Biochemist: The target is a molecular chaperone from Burkholderiaceae, possibly just one domain of it.

Target sequence: MKCASFRPDWLPPVTAVLAQMGAEISKSNGSGYAQIRCPIHGECNPSLSIHLERGNWRCFACGAAGGDVLELFRRARGLTFAQAARELGAWEGR

Starting nanobody, numbered sequentially along the chain: QVQLQESGGGLVQAGGSLRLSCAASRSMDDFEFNNWYRQPPGMQRELVATIAGDDWIYYADSVKGRFTISRDRARNTVYLQMNSLKPEDTGVYYCNAEEFDEELGRWESYWGQGTQVTVSS

In silico complex, binder last:
Amino acid sequence: MKCASFRPDWLPPVTAVLAQMGAEISKSNGSGYAQIRCPIHGECNPSLSIHLERGNWRCFACGAAGGDVLELFRRARGLTFAQAARELGAWEGR
Amino acid sequence: QVQLQESGGGLVQAGGSLRLSCAASRSMDDFEFNNWYRQPPGMQRELVATIAGDDWIYYADSVKGRFTISRDRARNTVYLQMNSLKPEDTGVYYCNAEEFDEELGRWESYWGQGTQVTVSS
Repeated sequence: MKCASFRPDWLPPVTAVLAQMGAEISKSNGSGYAQIRCPIHGECNPSLSIHLERGNWRCFACGAAGGDVLELFRRARGLTFAQAARELGAWEGR
Repeated sequence: QVQLQESGGGLVQAGGSLRLSCAASRSMDDFEFNNWYRQPPGMQRELVATIAGDDWIYYADSVKGRFTISRDRARNTVYLQMNSLKPEDTGVYYCNAEEFDEELGRWESYWGQGTQVTVSS
């Protein structure tokens, strides 16, 4: 019998999550970071930096930060943790 | 430990210029981001400018076109060139450096002591 649980190894790559969010990604210059418009506070200028491998991120305009892309997706969409994990296909069971 | 020391603050007339410097005790290559913040009198601290390790730059709307952030890696120093200064630019300016701690999964932040900038009308 399996309990419902979060499966972090099932998360899509950061770039795929960003594409699903409709984010326009700048190219990294060798640091692994890209810049996007912040999906949390909404701004025309790209103010959020996210690492394309690790998924840690920080918005310099609103101060929001997180350690992975799931948290960014969750906060941008106003979702609970479980809802965000399910939408990204990283939830086992029902 | 990281130590950051600001210099270059002072009193200047509106329309004038100042250049702030921030010397770091360690290599600038250690940090993901180097920032300038300011705290106007009686207000919350606010971001002014950011320069990333790959030289990506962000400016707050209020300073775009007037302020320029730059970095000299050989001297471990970050600069803020402030032109066309206005009374509303008055405040304490802070140098800040940030890195992501992969082991703890969190951002770490280091702050200087601040340097006063006063713009008289």

Structural biologist: All the structures and binding outcomes here come from computation, not from measurement.

Biochemist: Should E98Y, in the binder's CDR3, be avoided?

Structural biologist: Yes, predicted binding drops sharply. Glu98 lies against the target's Arg58, a strand residue, and forms a salt bridge with it. Tyrosine removes the charge and adds a bulky ring, either of which could matter. The mutant has no reliable modelled pose, so its own contacts are unknown.

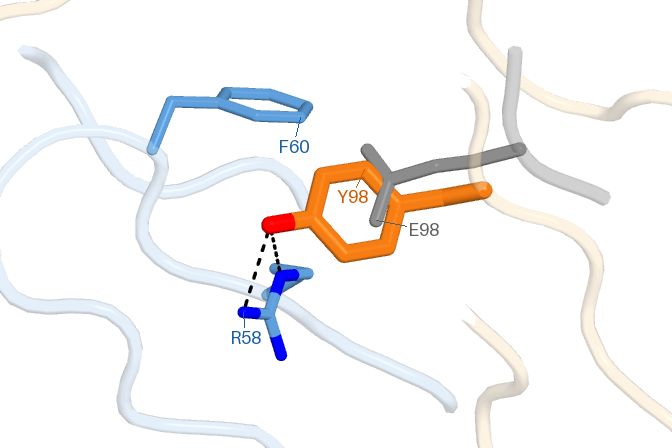
E98Y beside the target's Arg58 and Phe60, with the old side chain gray, the new one orange and target residues blue. Dashes in these pictures mark polar contacts in a single prediction; the text goes by what most predictions agree on, which may be fewer bonds.

Biochemist: How should E98V be ranked against the running best?

Structural biologist: Below it in predicted binding, though less severely than tyrosine. Valine also cannot pair with the target's Arg58, and its branched shape may fit awkwardly. The pose is too uncertain to tell.

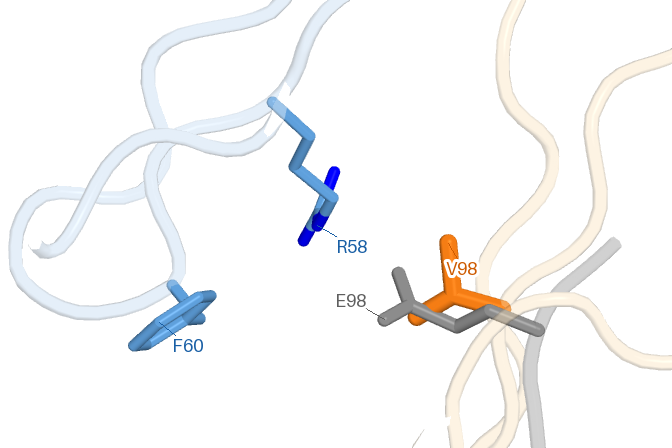
E98V with the target's Arg58 and Phe60.

Biochemist: True or false: Y58I, in CDR2, changes binding very little.

Structural biologist: False; predicted binding deteriorates. The binder's Tyr58 rests against the target's Ser47 and Phe60. Isoleucine is hydrophobic but lacks the flat ring and hydroxyl that presumably suit this partly polar surface. No dependable pose emerges.

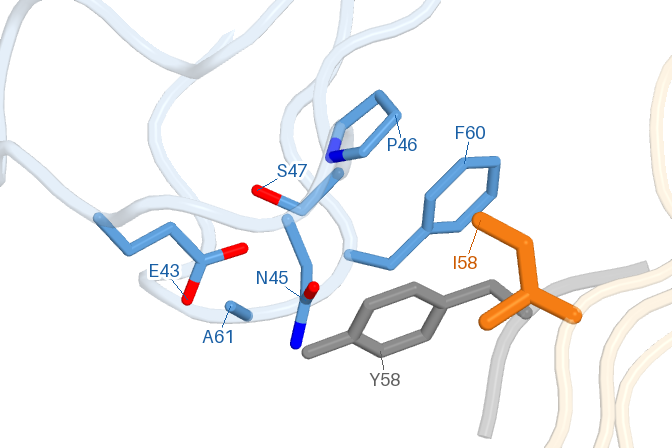
Y58I near the target's Ser47 and Phe60.

Biochemist: Is N35R, in CDR1, one to avoid?

Structural biologist: Yes, computed binding falls steeply. The binder's Asn35 only grazes the target's Phe60. A long, positive arginine might crowd that ring or repel the target's nearby Arg58, though there is no trustworthy pose to check.

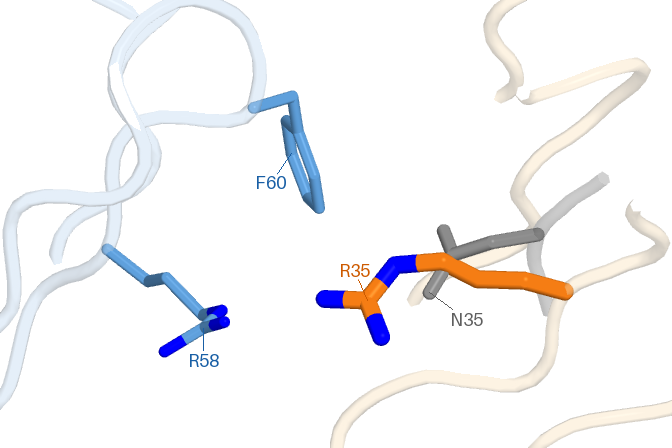
N35R with the target's Arg58 and Phe60.

Biochemist: Where does the CDR3 double mutant E98R with F100P rank?

Structural biologist: Far below the running best in the predictions, with no settled pose. Arginine puts a positive charge where Glu98 pairs with the target's Arg58. Proline constrains the backbone and removes Phe100's ring from the target's Asn56 and Gly67. I can't divide the blame between them.

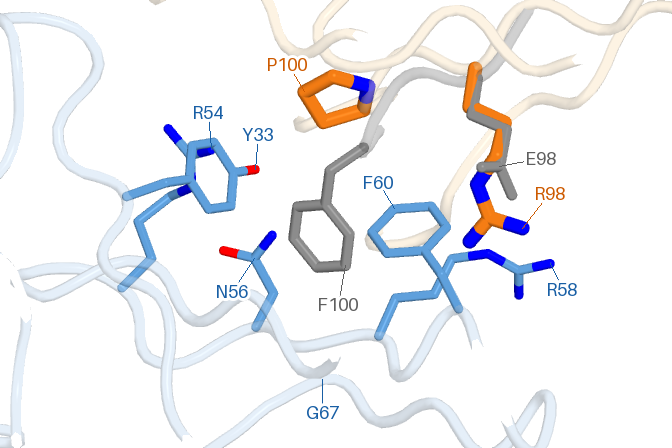
E98R and F100P, overlaid on the earlier design's pose, near the target's Asn56, Arg58 and Gly67.

Biochemist: True or false: Y58H makes little difference.

Structural biologist: False; binding is expected to weaken. Histidine keeps a flat ring, but a smaller, more polar one that may cover the target's Ser47 and Phe60 less well. That is inference, since the mutant cannot be placed with confidence.

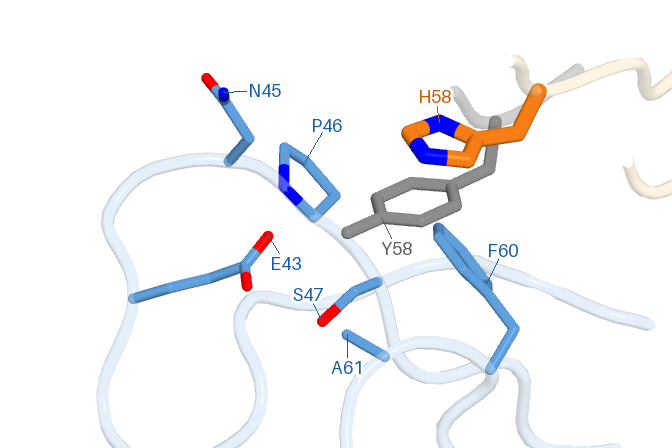
Y58H near the target's Ser47 and Phe60.

Biochemist: Should the pairing of T50L and F100L be avoided?

Structural biologist: Yes, the predicted loss is large. Thr50, in CDR2, touches the target's Phe60, and leucine needs more room there. At binder position 100, leucine takes away the flat face lying on the target's Asn56 and Gly67. Either could be responsible, and the pose is unresolved.

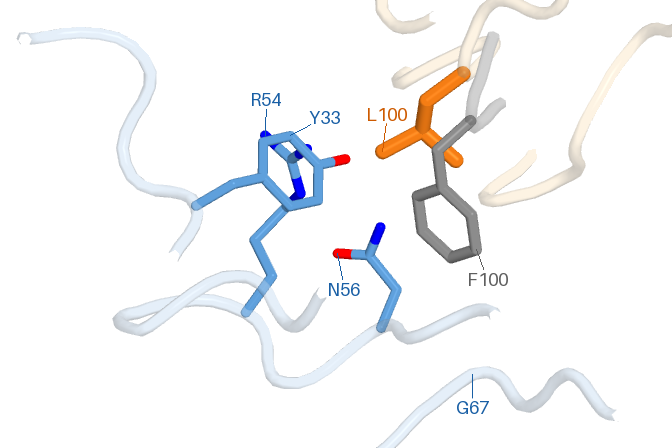
F100L, overlaid on the earlier design's pose, near the target's Asn56 and Gly67.

Biochemist: How does E98A compare with the running best?

Structural biologist: About level in predicted binding, so it isn't kept. The salt bridge goes, and alanine only brushes the target's Arg58. Elsewhere, the binder's Tyr37 gains a hydrogen bond to the backbone of target Phe60, and its Trp107 reaches target Ala65, while its Tyr58 leaves target Ser47. The bridge seems dispensable when the replacement is small enough to allow compensating contacts.

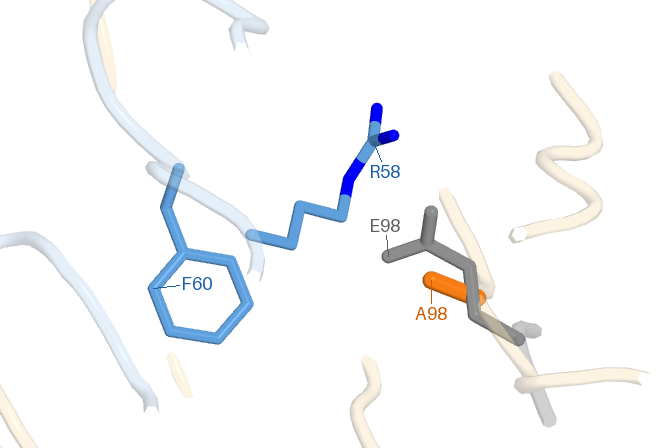
E98A with the target's Arg58 and Phe60.

Biochemist: True or false: F33M together with Y58F leaves binding much as it is.

Structural biologist: False; modelled binding declines. The binder's Phe33, in CDR1, nestles against the target's Tyr33, Ser49 and Phe60, and methionine replaces its rigid ring with a flexible chain. Y58F removes only a hydroxyl. With both changed and no credible pose, neither can be singled out.

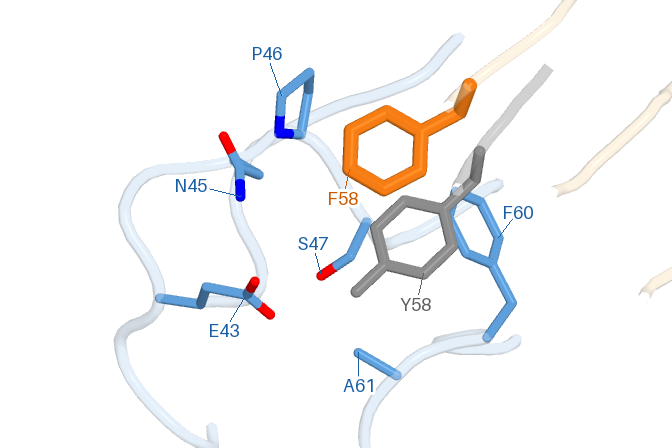
Y58F near the target's Ser47 and Phe60.

Biochemist: Should we steer clear of W56N, in CDR2?

Structural biologist: Yes, predicted binding suffers badly. The binder's Trp56 spans the target's Gln35 and Phe60. Small, polar asparagine probably can't replace that broad surface, although the mutant's placement is too doubtful to show what remains.

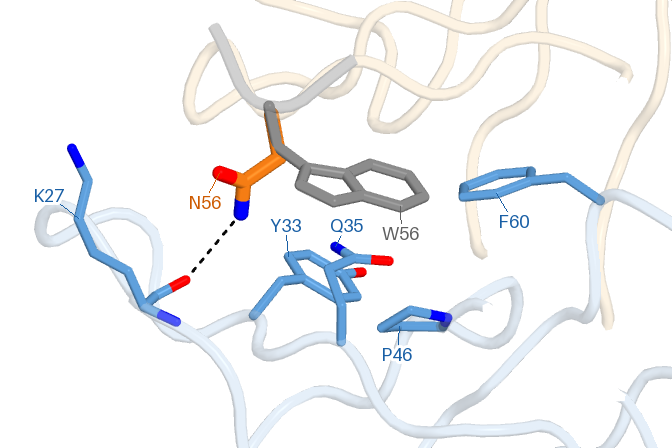
W56N near the target's Gln35 and Phe60.

Biochemist: Where does F33L rank?

Structural biologist: Below the running best in computed binding. This time binder position 33 changes alone, and no firm pose results. Leucine keeps the hydrophobic character, so I infer that the target's Tyr33 and Phe60 prefer a larger, aromatic partner.

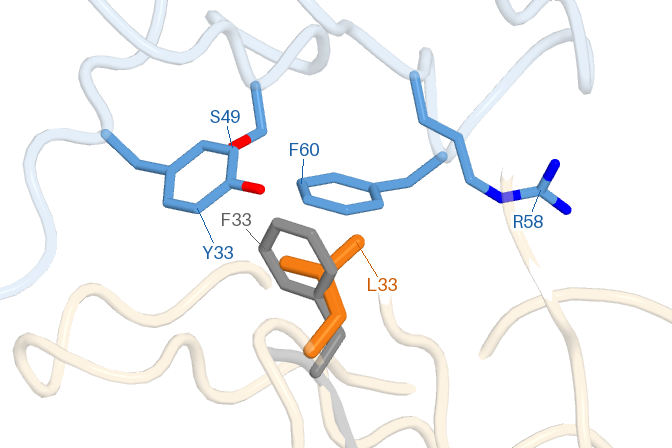
F33L with the target's Tyr33, Ser49 and Phe60.

Biochemist: True or false: E98W has little effect.

Structural biologist: False; predicted binding deteriorates greatly, and the pose is unreliable. Tryptophan loses the salt bridge to the target's Arg58, but so does alanine, which is tolerated. Bulk is therefore the likelier problem, as with tyrosine.

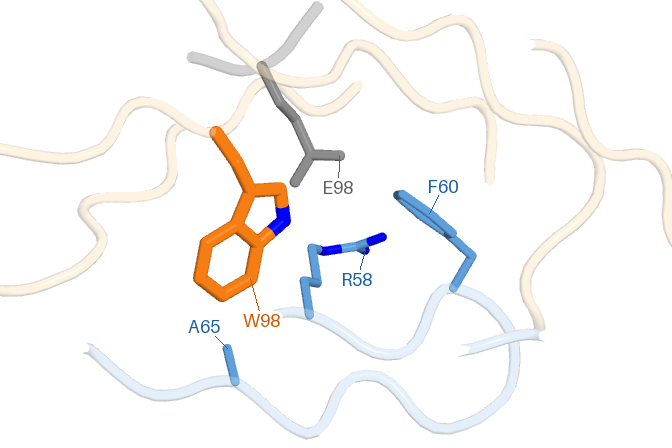
E98W with the target's Arg58, Phe60 and Ala65.

Biochemist: Should S109D, in CDR3, be avoided?

Structural biologist: No, it boosts predicted binding and becomes the running best. Neither serine nor aspartate makes a lasting target contact here, and the only addition is the binder's Tyr58 touching the target's Ala61. Extra negative charge may suit an arginine-bearing surface, but the contacts don't really explain the gain.

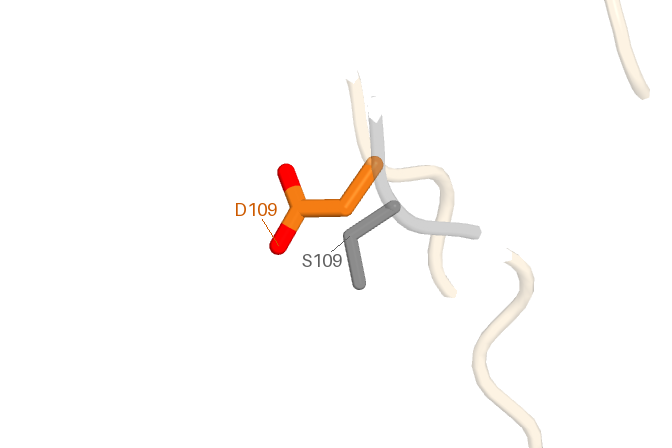
S109D, with no target residue close enough to be drawn.

Biochemist: With Asp109 in place, how does Y58W rank?

Structural biologist: Far below the running best, by prediction. The binder's Tyr58 now lies against the target's Ser47, Phe60 and Ala61. Tryptophan may be too wide, and it yields no convincing pose. Since isoleucine and histidine also lose ground, the site seems to want tyrosine's particular shape.

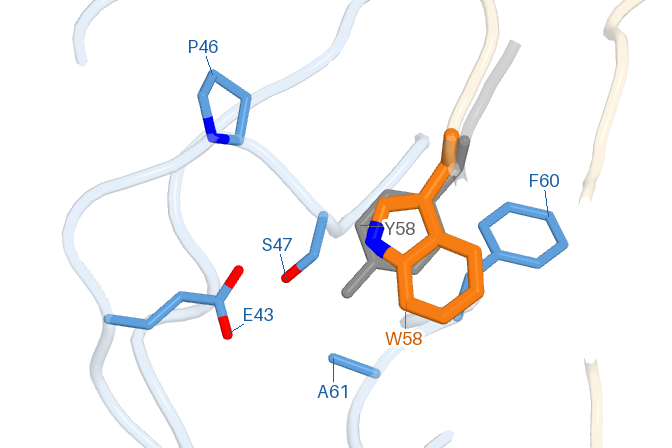
Y58W near the target's Ser47, Phe60 and Ala61.

Biochemist: True or false: E32D plus F100W changes binding very little.

Structural biologist: False; predicted binding improves, and both mutations carry forward. In CDR1, the shorter Asp32 keeps Glu32's hydrogen bond and packing with the target's Tyr33 but gives up the salt bridge to its Arg54. The binder's Trp100 retains the contacts with target Asn56 and Gly67 and extends to that same Arg54. A broad ring is a good partner for arginine, but neither mutation appears alone, so the credit belongs to the pair.

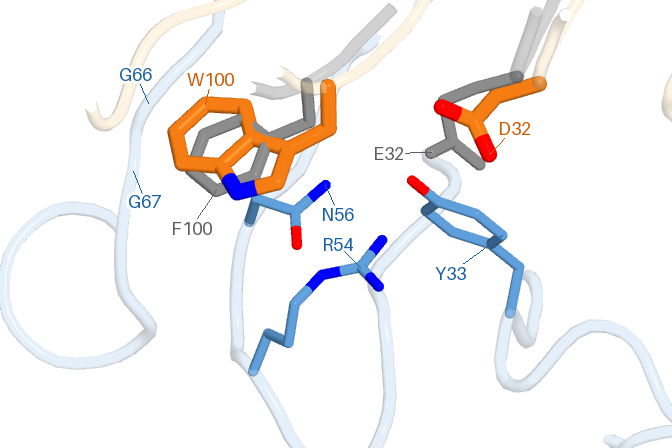
F100W and E32D with the target's Tyr33, Arg54, Asn56 and Gly67.

Biochemist: Is G105N, in CDR3, to be avoided?

Structural biologist: Not necessarily; it's neutral in the predictions, and the running best keeps glycine. Gly105 has no persistent target contact, and asparagine merely skims the target's Gly67, apparently too lightly to matter.

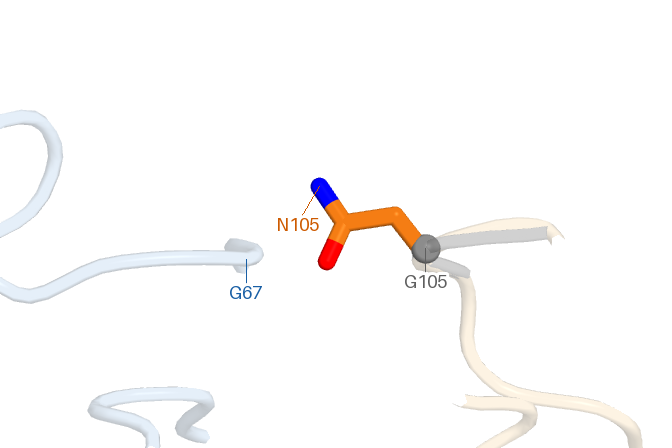
G105N with the target's Gly67.

Biochemist: How should D54F, in CDR2, be ranked?

Structural biologist: Far below the running best in modelled binding. The binder's Asp54 sits against the target's Ser31 and hydrogen-bonds to it. Phenylalanine loses both interactions and leans on the target's Gly30 instead. This small, polar stretch probably offers a hydrophobic ring little in exchange.

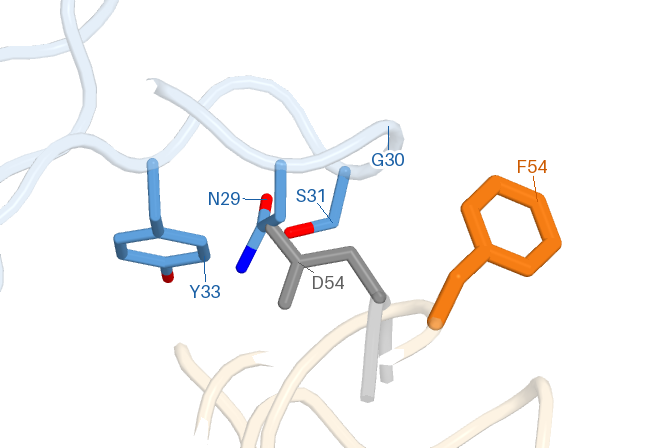
D54F with the target's Asn29, Gly30 and Ser31.

Biochemist: True or false: T50D barely alters binding.

Structural biologist: False; predicted binding drops steeply. Asp50 still touches the target's Phe60, as threonine does, but burying a carboxylate against a hydrophobic ring is likely costly. The binder's Trp56 also trades target Phe60 for Lys27, and its Tyr37 loses a hydrogen bond to target Arg58.

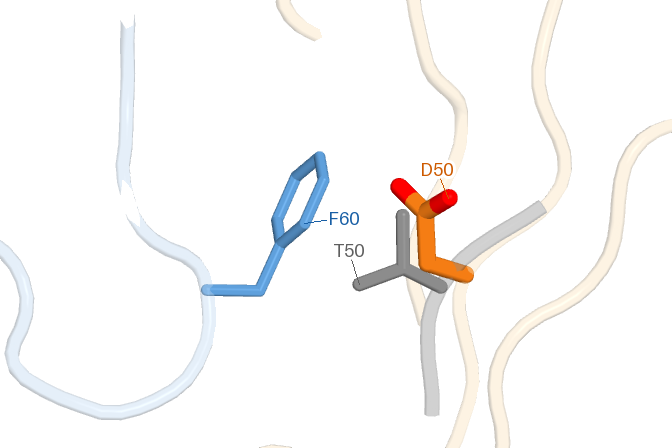
T50D with the target's Phe60.

Biochemist: Should E98A be avoided now that Asp32, Trp100 and Asp109 are present?

Structural biologist: No, here it improves predicted binding and is kept. Ala98 gives up the salt bridge with the target's Arg58 and settles against its Phe60. The binder's Tyr37 moves its hydrogen bond from that arginine to the Phe60 backbone. Binder Asn35 now packs against Phe60 and binder Leu47 reaches target Ala61, while binder Thr50 and Trp56 lose touch with Phe60.

In this mutant, the binder's Asp109 forms a salt bridge with target Arg58. It may take over Glu98's job, which could explain why the same mutation is only neutral in the starting design.

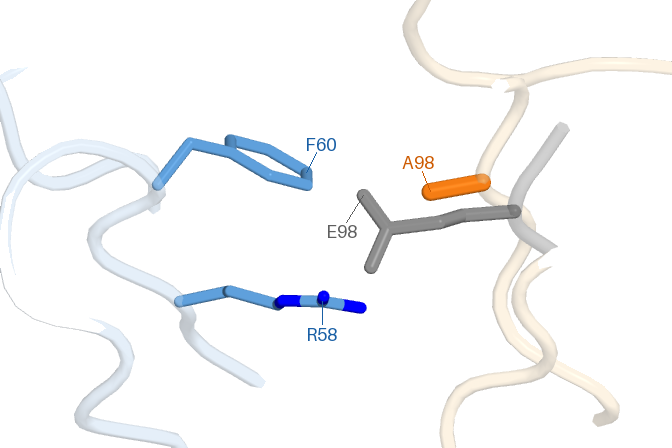
E98A with the target's Arg58 and Phe60.

Biochemist: Which design is best overall?

Structural biologist: That one, carrying E32D, E98A, F100W and S109D. It ranks far above the start in predicted binding, and its interface is modelled with confidence.

Final sequence: QVQLQESGGGLVQAGGSLRLSCAASRSMDDFDFNNWYRQPPGMQRELVATIAGDDWIYYADSVKGRFTISRDRARNTVYLQMNSLKPEDTGVYYCNAAEWDEELGRWEDYWGQGTQVTVSS

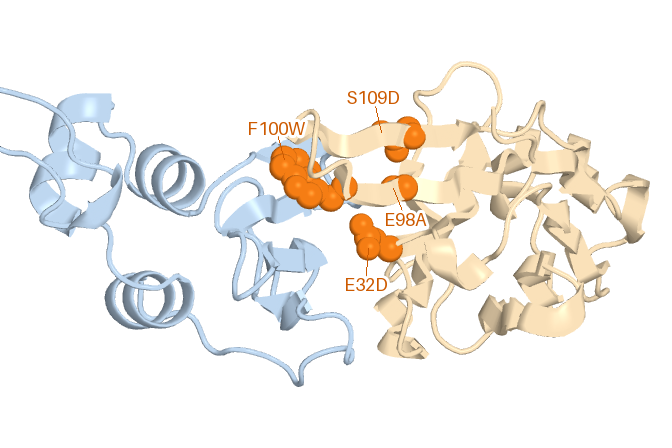
The final complex, with the target pale blue, the binder pale orange and the side chains that differ from the start as orange spheres.

Biochemist: So what does this target want from a binder?

Structural biologist: The predictions favor a close, largely nonpolar fit around the target's Phe60, which projects from a loop. The binder's Phe33, Asn35, Leu47 and Ala98 surround it, and Tyr37 hydrogen-bonds to its backbone. Position 98 does best with a small side chain once the other three mutations are present.

They also favor broad aromatics. The binder's Phe33 meets target Tyr33, its Trp56 meets Gln35, and its Tyr58 covers Ser47 and Ala61 while hydrogen-bonding to Glu43. Binder Trp100, introduced alongside Asp32, spans target Arg54, Asn56 and Gly67. Binder Trp107, never varied, lies against target Tyr33, Trp57 and Arg58.

Acidic side chains suit the polar parts of the site. Binder Glu102 pairs with target Arg54, and Asp109 with Arg58. The binder's Asp32 hydrogen-bonds to target Tyr33, its Asp54 to the backbone of Asn29 and Gly30, and its Asp61 to Asn45.

On the binder, the predictions argue against bulky or branched residues at 98, arginine at 35, aspartate at 50, a hydrophobic ring at 54, smaller side chains at 33 or 56, and replacing Tyr58.